# Antibody Fv variants against a bacterial recombinase family protein

Target, a bacterial recombinase family protein: MLVGYARVSTSEQCLDMQKDALLKAGCEKVFTDIISGSKAEREGLGEAMQFIRQGDTLVVWKLDRLGRSLKHLIEIVTLLQKSNIELRSLQENIDTTSSSGKLAFHLFSALAEFERELIRERTK

Starting Fv, numbered sequentially along each chain: VH: EVQLVQSGAEVKKPGDSLKISCKGSGYSLKFVRFGWVRQKPGKGLEWMGIILPEYSSTRYSPSSLGQVSISVDKSISTAYLQWSSLKASDTAMYYCARNDLGGEYKGNYWLIDYWGQGTLVTVSS VL: QSVLTQPPSVSAAPGQKVTISCSGSNSNIGSDGVSWYQQLPETAPKLLIYEDSERPSGIPDRFSGSKSGTSATLGITGLQTGDEADYYCGTRDSKRGTAVFGTGTKVTVL

Backbone model:
């Protein structure tokens, strides 16, 4: 099953465009967040993660809709992989079911390892 | 070591409010869910609901929706189950349950890997 | 109506084997991993089997699990008096969007 996730701020009125793109890509269910101010909760992402199951694909418009930071994005991607859930991003044209998409995941994992090693060096 | 320590037994009357707690320790809260499981006297296990604190996402069973509230205080790693008005039919043992989405088990989305000791709630006139 | 159905009880003599069925549907057992929980008398449940057939550390290999289609099975070989407990299957149900438990099976050692 393709499960979509869309996110906008209150200053961005493009949620319908993201939802349309996700539906056109074949998503059967789309979860949404509208994030405002400095305290943004991602209930829609939480609901998507509690809905989605092994063998499904999470589809986003763009990777920056999924993660707040590189670290947060890596944490989510790692969680999806452990649960046998694929990731697809429409704008970056990334699909973890493909060889190029798997490469993107390995780069995220390598960046995560590199960042941990830099922190370790600074604390010594 | 993972531990889930629940609040003590409660004896209440119909109409009373109640909030019971479950304090977790020995693990990171990121991508860990807290759930509640009810067991009425002489009956089986009944799943009530679960919360994913990272995203403030809560799910309830149909029988629990609108009847109880599940919440978490992340600062003290404590989950809560709350009634605004208890009924005699709420008499049961209540177990806290942990699910670790970031755990090392495949398909860990619905695994309860650790259970609290239980909180007995007795509601009688 | 119970989503996951188990026999109410099973029994056997010490050293024998018992099996416990858990009958579900494509919306649960047919699509998601099945876990099993043991509840000894007057105690909280504990995890016995996960992902249909995997044992957590500390669970002896005389406990086994399997799945076929929409039905799961817990097997206990070399039955001991300490195995007298209630046993529950559990999994996700996609129609409910939540976890569900089986009706429970009491194991009696004769």
């Amino acid at each position: 099953m393709l499960v979509g996730y869309a996110r906008v701020s209150t200053s961005e009125q493009c949620l319908d465009m993201q939802k349309d793109a996700l539906l056109k890509a074949g998503c059967e269910k789309v979860f949404t967040d509208i994030i405002s101010g400095s305290k943004a909760e991602r209930e829609g992402l939480g609901e998507a993660m509690q809905f989605i199951r092994q063998g499904d694909t999470l589809v986003v418009w763009k990777l920056d809709r999924l993660g707040r930071s590189l670290k947060h994005l890596i944490e989510i991607v790692t969680l999806l992989q452990k649960s046998n859930i694929e990731l697809r991003s429409l704008q970056e044209n990334i699909d973890t079911t493909s060889s190029s998409g798997k490469l993107a995941f390995h780069l995220f994992s390598a960046l995560a390892e590199f960042e941990r090693e830099l922190i370790r060096e600074r604390t010594k | 070591e993972v531990q889930l320590v629940q609040s003590g037994a409660e004896v209440k009357k119909p109409g009373d409010s109640l909030k019971i707690s479950c304090k977790g320790s020995g693990y990171s809260l990121k991508f860990v869910r807290f759930g509640w499981v009810r067991q009425k006297p002489g009956k089986g296990l009944e799943w009530m609901g679960i919360i994913l604190p990272e995203y403030s996402s809560t799910r309830y069973s149909p029988s629990s929706l609108g009847q109880v509230s599940i919440s978490v205080d992340k600062s003290i790693s404590t989950a809560y189950l709350q009634w605004s008005s208890l009924k005699a039919s709420d008499t049961a043992m209540y177990y806290c349950a942990r699910n670790d989405l970031g755990g090392e088990y495949k398909g860990n989305y619905w695994l309860i890997d650790y259970w609290g000791q239980g909180t007995l709630v007795t509601v009688s006139s | 109506q119970s989503v996951l159905t188990q026999p109410p009880s099973v029994s056997a003599a010490p050293g024998q084997k018992v099996t416990i069925s858990c009958s579900g549907s494509n919306s649960n057992i047919g699509s998601d991993g099945v876990s099993w929980y043991q509840q000894l008398p007057e105690t909280a449940p504990k995890l016995l089997i996960y992902e249909d057939s995997e044992r957590p550390s500390g669970i002896p290999d005389r406990f086994s699990g399997s799945k076929s289609g929409t039905s799961a099975t817990l097997g206990i070989t070399g039955l001991q008096t300490g195995d007298e407990a209630d046993y529950y299957c559990g999994t996700r149900d996609s129609k409910r969007g939540t976890a569900v438990f089986g009706t429970g099976t009491k194991v009696t050692v004769l």

All structures and binding effects are computational predictions, not experimental measurements.

## CDR-H2 and neighboring loops

The first variant combines VH E54F and Y55F. VH E54 makes no lasting contact, while VH Y55 lies against target R42, L45, G46 and M49 and hydrogen-bonds to H72. The variant is predicted to bind more tightly and becomes the parent sequence. VH F54 meets target E75 and L79, and VH F55 covers L45, G46, M49 and L79. This largely nonpolar helical surface probably suits phenyl rings, though either mutation could drive the gain.

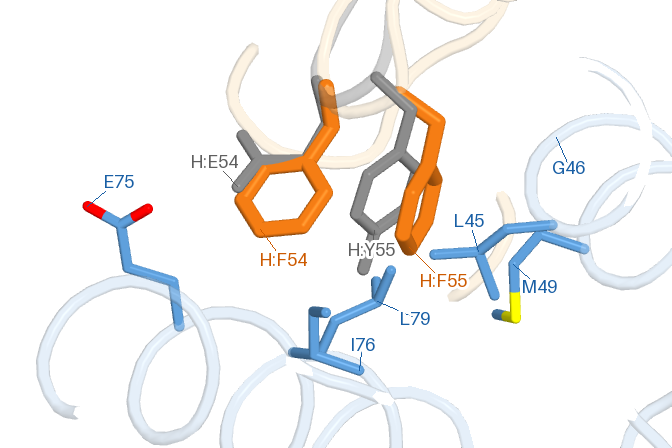
VH E54F and Y55F near target L45, M49, E75 and L79, with the old binder overlaid on the new pose: old side chains gray, new orange, target residues blue. Only one of the repeated predictions is pictured each time, with dashes for its possible hydrogen bonds; some don't hold up in repeat predictions, and the text doesn't count them.

VH R59Y replaces a salt bridge partner of target E47, and VH N108A removes a glancing contact with R53. Predicted binding is weaker. VH Y59 rests against target Q50 but cannot pair charges with E47, and VH S57 loses its G46 contact and backbone hydrogen bond to Q50. These losses plausibly outweigh the new packing.

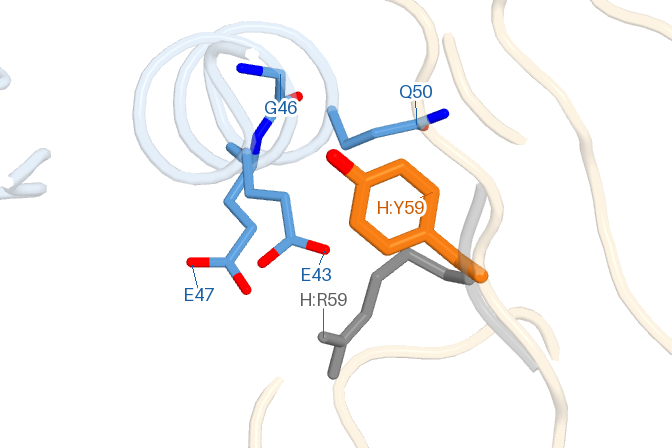
VH R59Y beside target E47 and Q50.

VH R33K alters a hydrogen-bond donor to target Q50, while VH G107A alters a residue that grazes R53. Predicted binding is essentially unchanged, and the parent sequence stays. VH K33 only brushes target Q50, and VH A107 brushes Q54, suggesting that the arginine's hydrogen bond is dispensable.

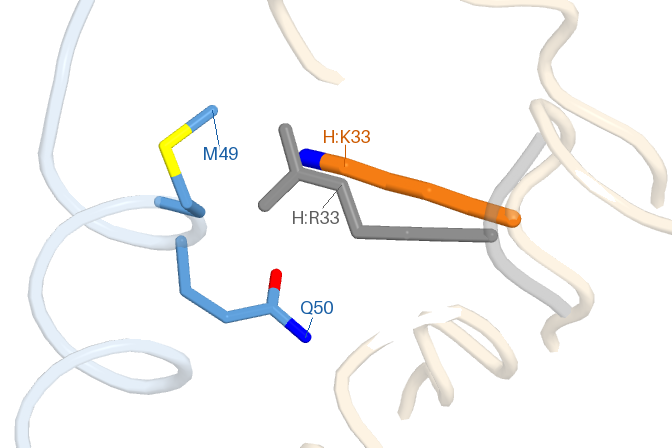
VH R33K near target M49 and Q50.

VH G107A is next paired with VH S57R, at a serine that touches target G46 and hydrogen-bonds to Q50 through both backbone and side chain. The result is a large predicted loss, and the complex cannot be modelled reliably. Since VH G107A was tolerated before, arginine is the likelier cause, perhaps being too long to fit against the helix.

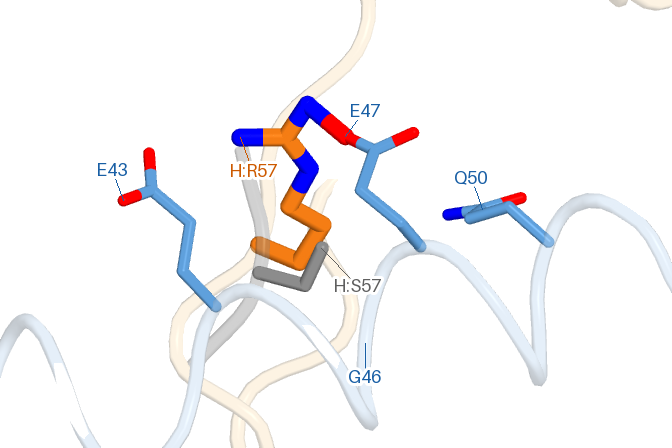
VH S57R near target G46, E47 and Q50.

VH R33S and F54S shorten side chains that contact target Q50 and the E75/L79 surface, respectively. This variant is a poorer predicted binder. Neither serine holds a contact, and VH S57 loses its backbone bond to target Q50. New contacts from VH Y109 to target M49 and VL D32 to target R53 apparently do not compensate.

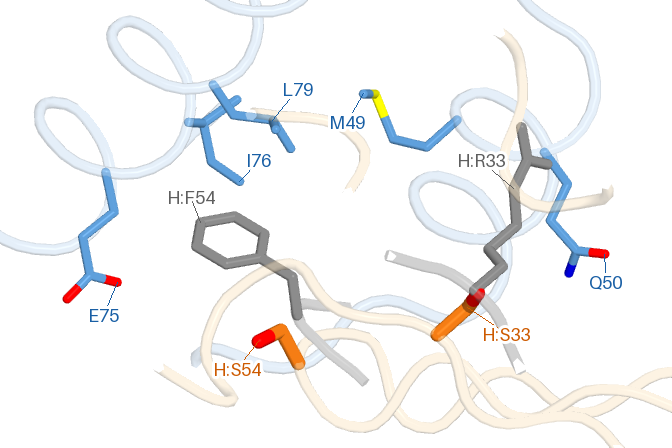
VH R33S and F54S facing target Q50, E75 and L79.

## CDR-H3 and the target surface around K82

VH L101G removes a side chain resting on target L79, and VH G103L adds one at a position without stable contacts. Predicted binding holds level, so neither is retained. The VH G101 backbone hydrogen-bonds to target S83, and VH L103 reaches K82. These additions may offset the lost L79 contact and the lost bond from VH R33 to target Q50.

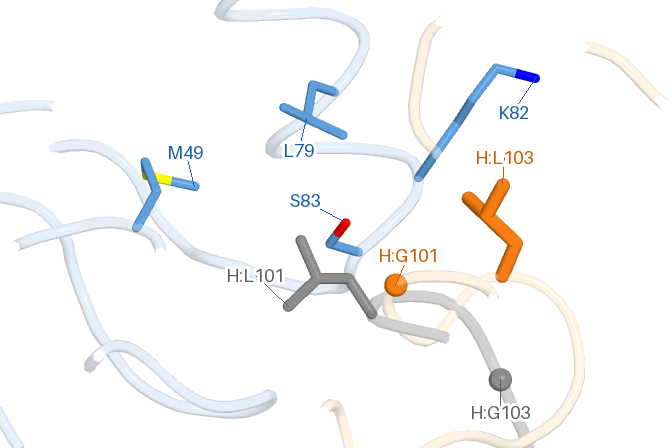
VH L101G and G103L near target L79, K82 and S83.

VH F31D and Y109R put charges in place of rings that touch target L79 and K82, and R53, respectively. There is no clear predicted change, and the parent sequence stands. VH D31 forms a salt bridge with target K82, while VH R109 keeps the R53 contact and hydrogen-bonds to the I52 backbone. The polar gains seem only to balance the lost aromatic packing.

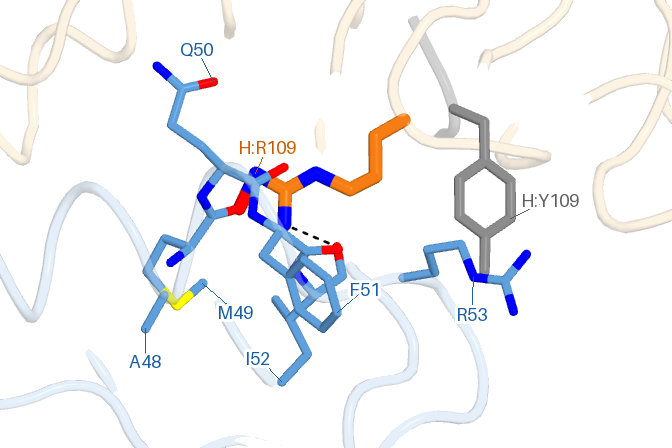
VH Y109R near target I52 and R53, with the old binder overlaid on the new pose.

VH L101F enlarges the residue on target L79, and VL G97V changes one with no persistent contact. The pair gives a predicted gain and is carried forward. VH F101 spans target M49 and L79 and bonds to S83 through its backbone, while VH W110 gains a hydrogen bond to the target Q50 backbone. VL V97 still makes no stable contact, so fuller coverage by VH F101 is the likelier explanation, although it is not isolated.

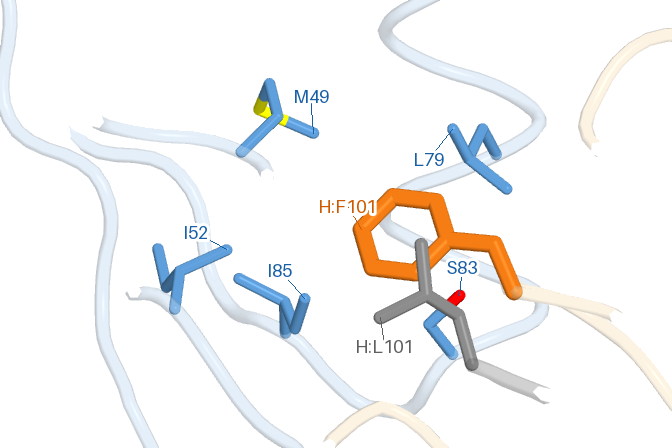
VH L101F among target M49, L79, S83 and I85.

## The surface around target M49 and L79

VH F54M and F55I replace rings that now contact target H72 and E75, and L45, M49, I76 and L79, respectively. The variant is predicted to bind more weakly. VH M54 reaches target E75, I76 and L79, but VH I55 keeps only M49, and contacts with Q50 and S83 are lost elsewhere. Hydrophobicity alone appears insufficient, as the branched isoleucine covers less of this surface.

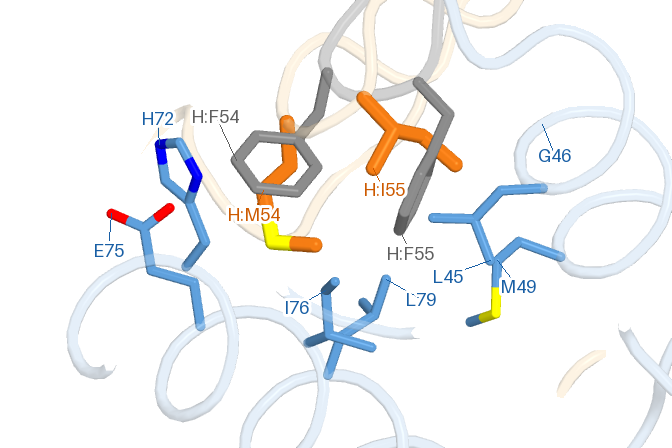
VH F54M and F55I near target L45, M49, E75, I76 and L79.

VH L52F changes a residue lying against target Q50, and VH G102A one that skims L79, K82 and S83. Predicted binding is stronger, making this the new parent sequence. VH F52 contacts target M49 as well as Q50, VH A102 meets K82, and VH F101 settles against S83. The added packing probably outweighs the hydrogen bonds that VH R33 and W110 lose to the target backbone.

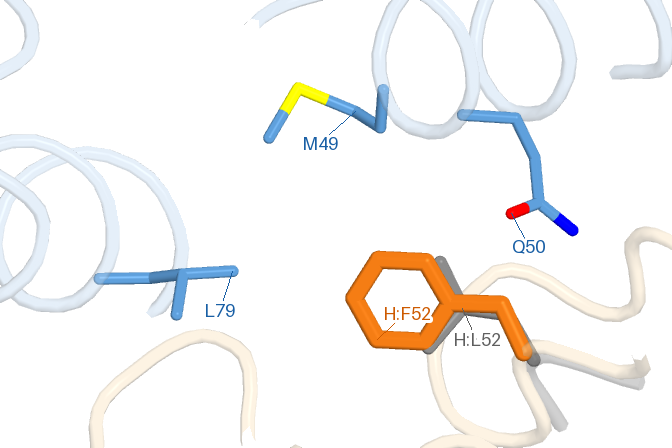
VH L52F near target M49, Q50 and L79.

VH F31W enlarges a ring touching target L79, while VH F55Y adds a hydroxyl to the ring covering L45, G46, M49, I76 and L79. This is a much poorer predicted binder. VH W31 keeps target L79, and VH Y55 loses only I76, so the contacts do not explain the size of the drop. An unfavorably buried hydroxyl would agree with the first variant, but tryptophan's bulk could also contribute.

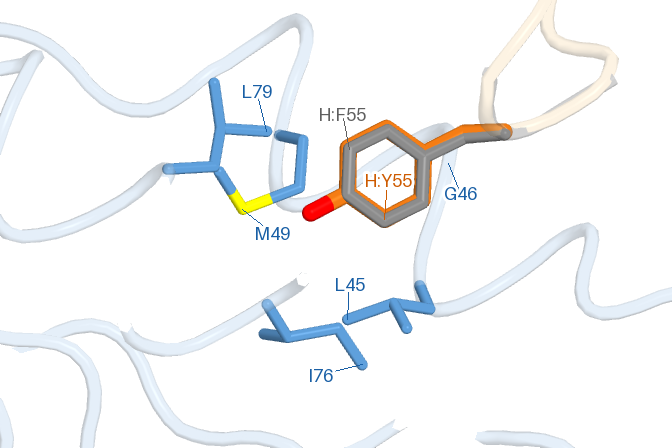
VH F55Y near target L45, M49, I76 and L79.

## Contacts at target S83 and Q50

VH F101H changes a ring that contacts target M49, L79, S83 and I85, and VL R96K changes a residue with no regular contact. Predicted binding stays about the same, and neither is adopted. VH H101 gives up target M49 and I85 but keeps L79 and the backbone bond to S83, adding a side-chain hydrogen bond there. That bond may compensate for the reduced packing.

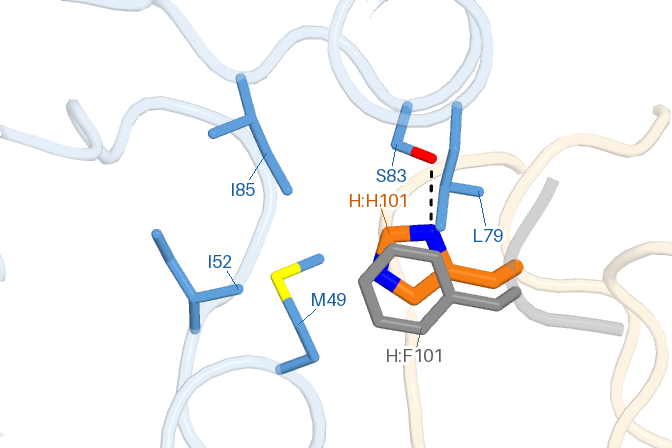
VH F101H near target M49, L79, S83 and I85.

VH S57N replaces the serine bonded to target G46 and Q50. It comes with VL R92K, at an arginine that bonds to the target F51 backbone near the like-charged R53. The predicted effect is neutral, leaving the parent sequence in place. VH N57 hydrogen-bonds to target E47 and Q50, and VL K92 to the Q50 backbone, so comparable polar contacts seem to be exchanged.

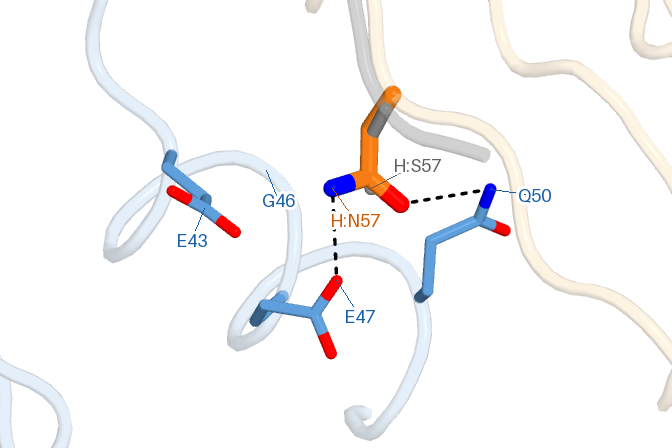
VH S57N beside target G46, E47 and Q50.

VH F54V shrinks the side chain on target E75, and VH S57T adds a methyl to the serine bonded to G46 and Q50. A predicted loss follows. VH V54 holds no contact, VH T57 touches target G46 without the hydrogen bonds, and VH F52 loses target Q50. Valine may be too short, and threonine's branching may disturb the loop's fit.

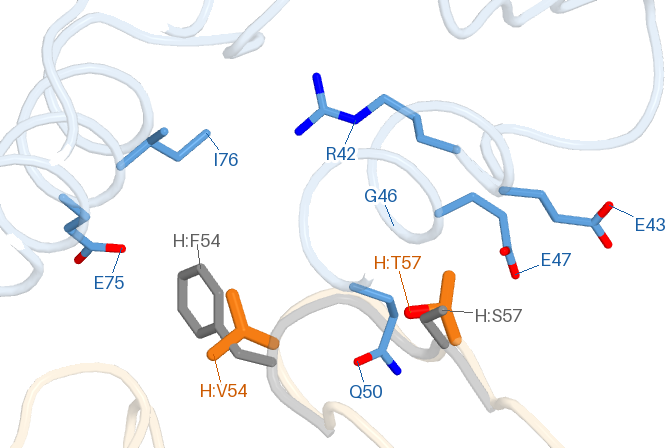
VH F54V and S57T near target G46, Q50 and E75.

## The best design and the target's preferences

The overall best design carries VH L52F, E54F, Y55F, L101F and G102A, plus VL G97V. It is predicted to bind much more tightly than the starting Fv, with moderate confidence in the modelled interface.

Its sequence: VH: EVQLVQSGAEVKKPGDSLKISCKGSGYSLKFVRFGWVRQKPGKGLEWMGIIFPFFSSTRYSPSSLGQVSISVDKSISTAYLQWSSLKASDTAMYYCARNDFAGEYKGNYWLIDYWGQGTLVTVSS VL: QSVLTQPPSVSAAPGQKVTISCSGSNSNIGSDGVSWYQQLPETAPKLLIYEDSERPSGIPDRFSGSKSGTSATLGITGLQTGDEADYYCGTRDSKRVTAVFGTGTKVTVL

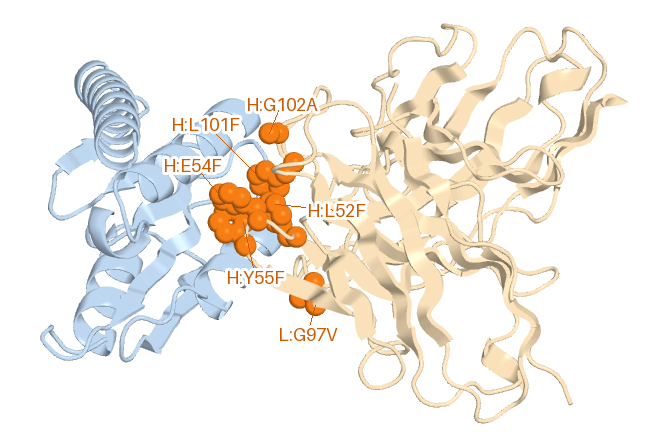
The final complex, with the target pale blue, the binder pale orange and side chains that differ from the start as orange spheres.

Because mutations were made in pairs, preferences at single positions are inferences. The predictions favor aromatic coverage of the helical surface formed by target L45, M49, I76 and L79 and its borders, with phenylalanine at VH 52, 54, 55 and 101. Histidine also serves at VH 101, beside target S83, and alanine fits against target K82 at VH 102.

Around this patch, the predictions favor serine or asparagine at VH 57 for hydrogen bonding to target Q50, and arginine at VH 59 opposite target E47. The best design also keeps salt bridges from VH K30 to target E75 and VL D32 to target R53, though neither was varied.

The choices to avoid are those found in poorer predicted binders: arginine or threonine at VH 57, tyrosine at VH 59, nonaromatic residues at VH 54, isoleucine at VH 55, and tyrosine at VH 55, especially alongside tryptophan at VH 31.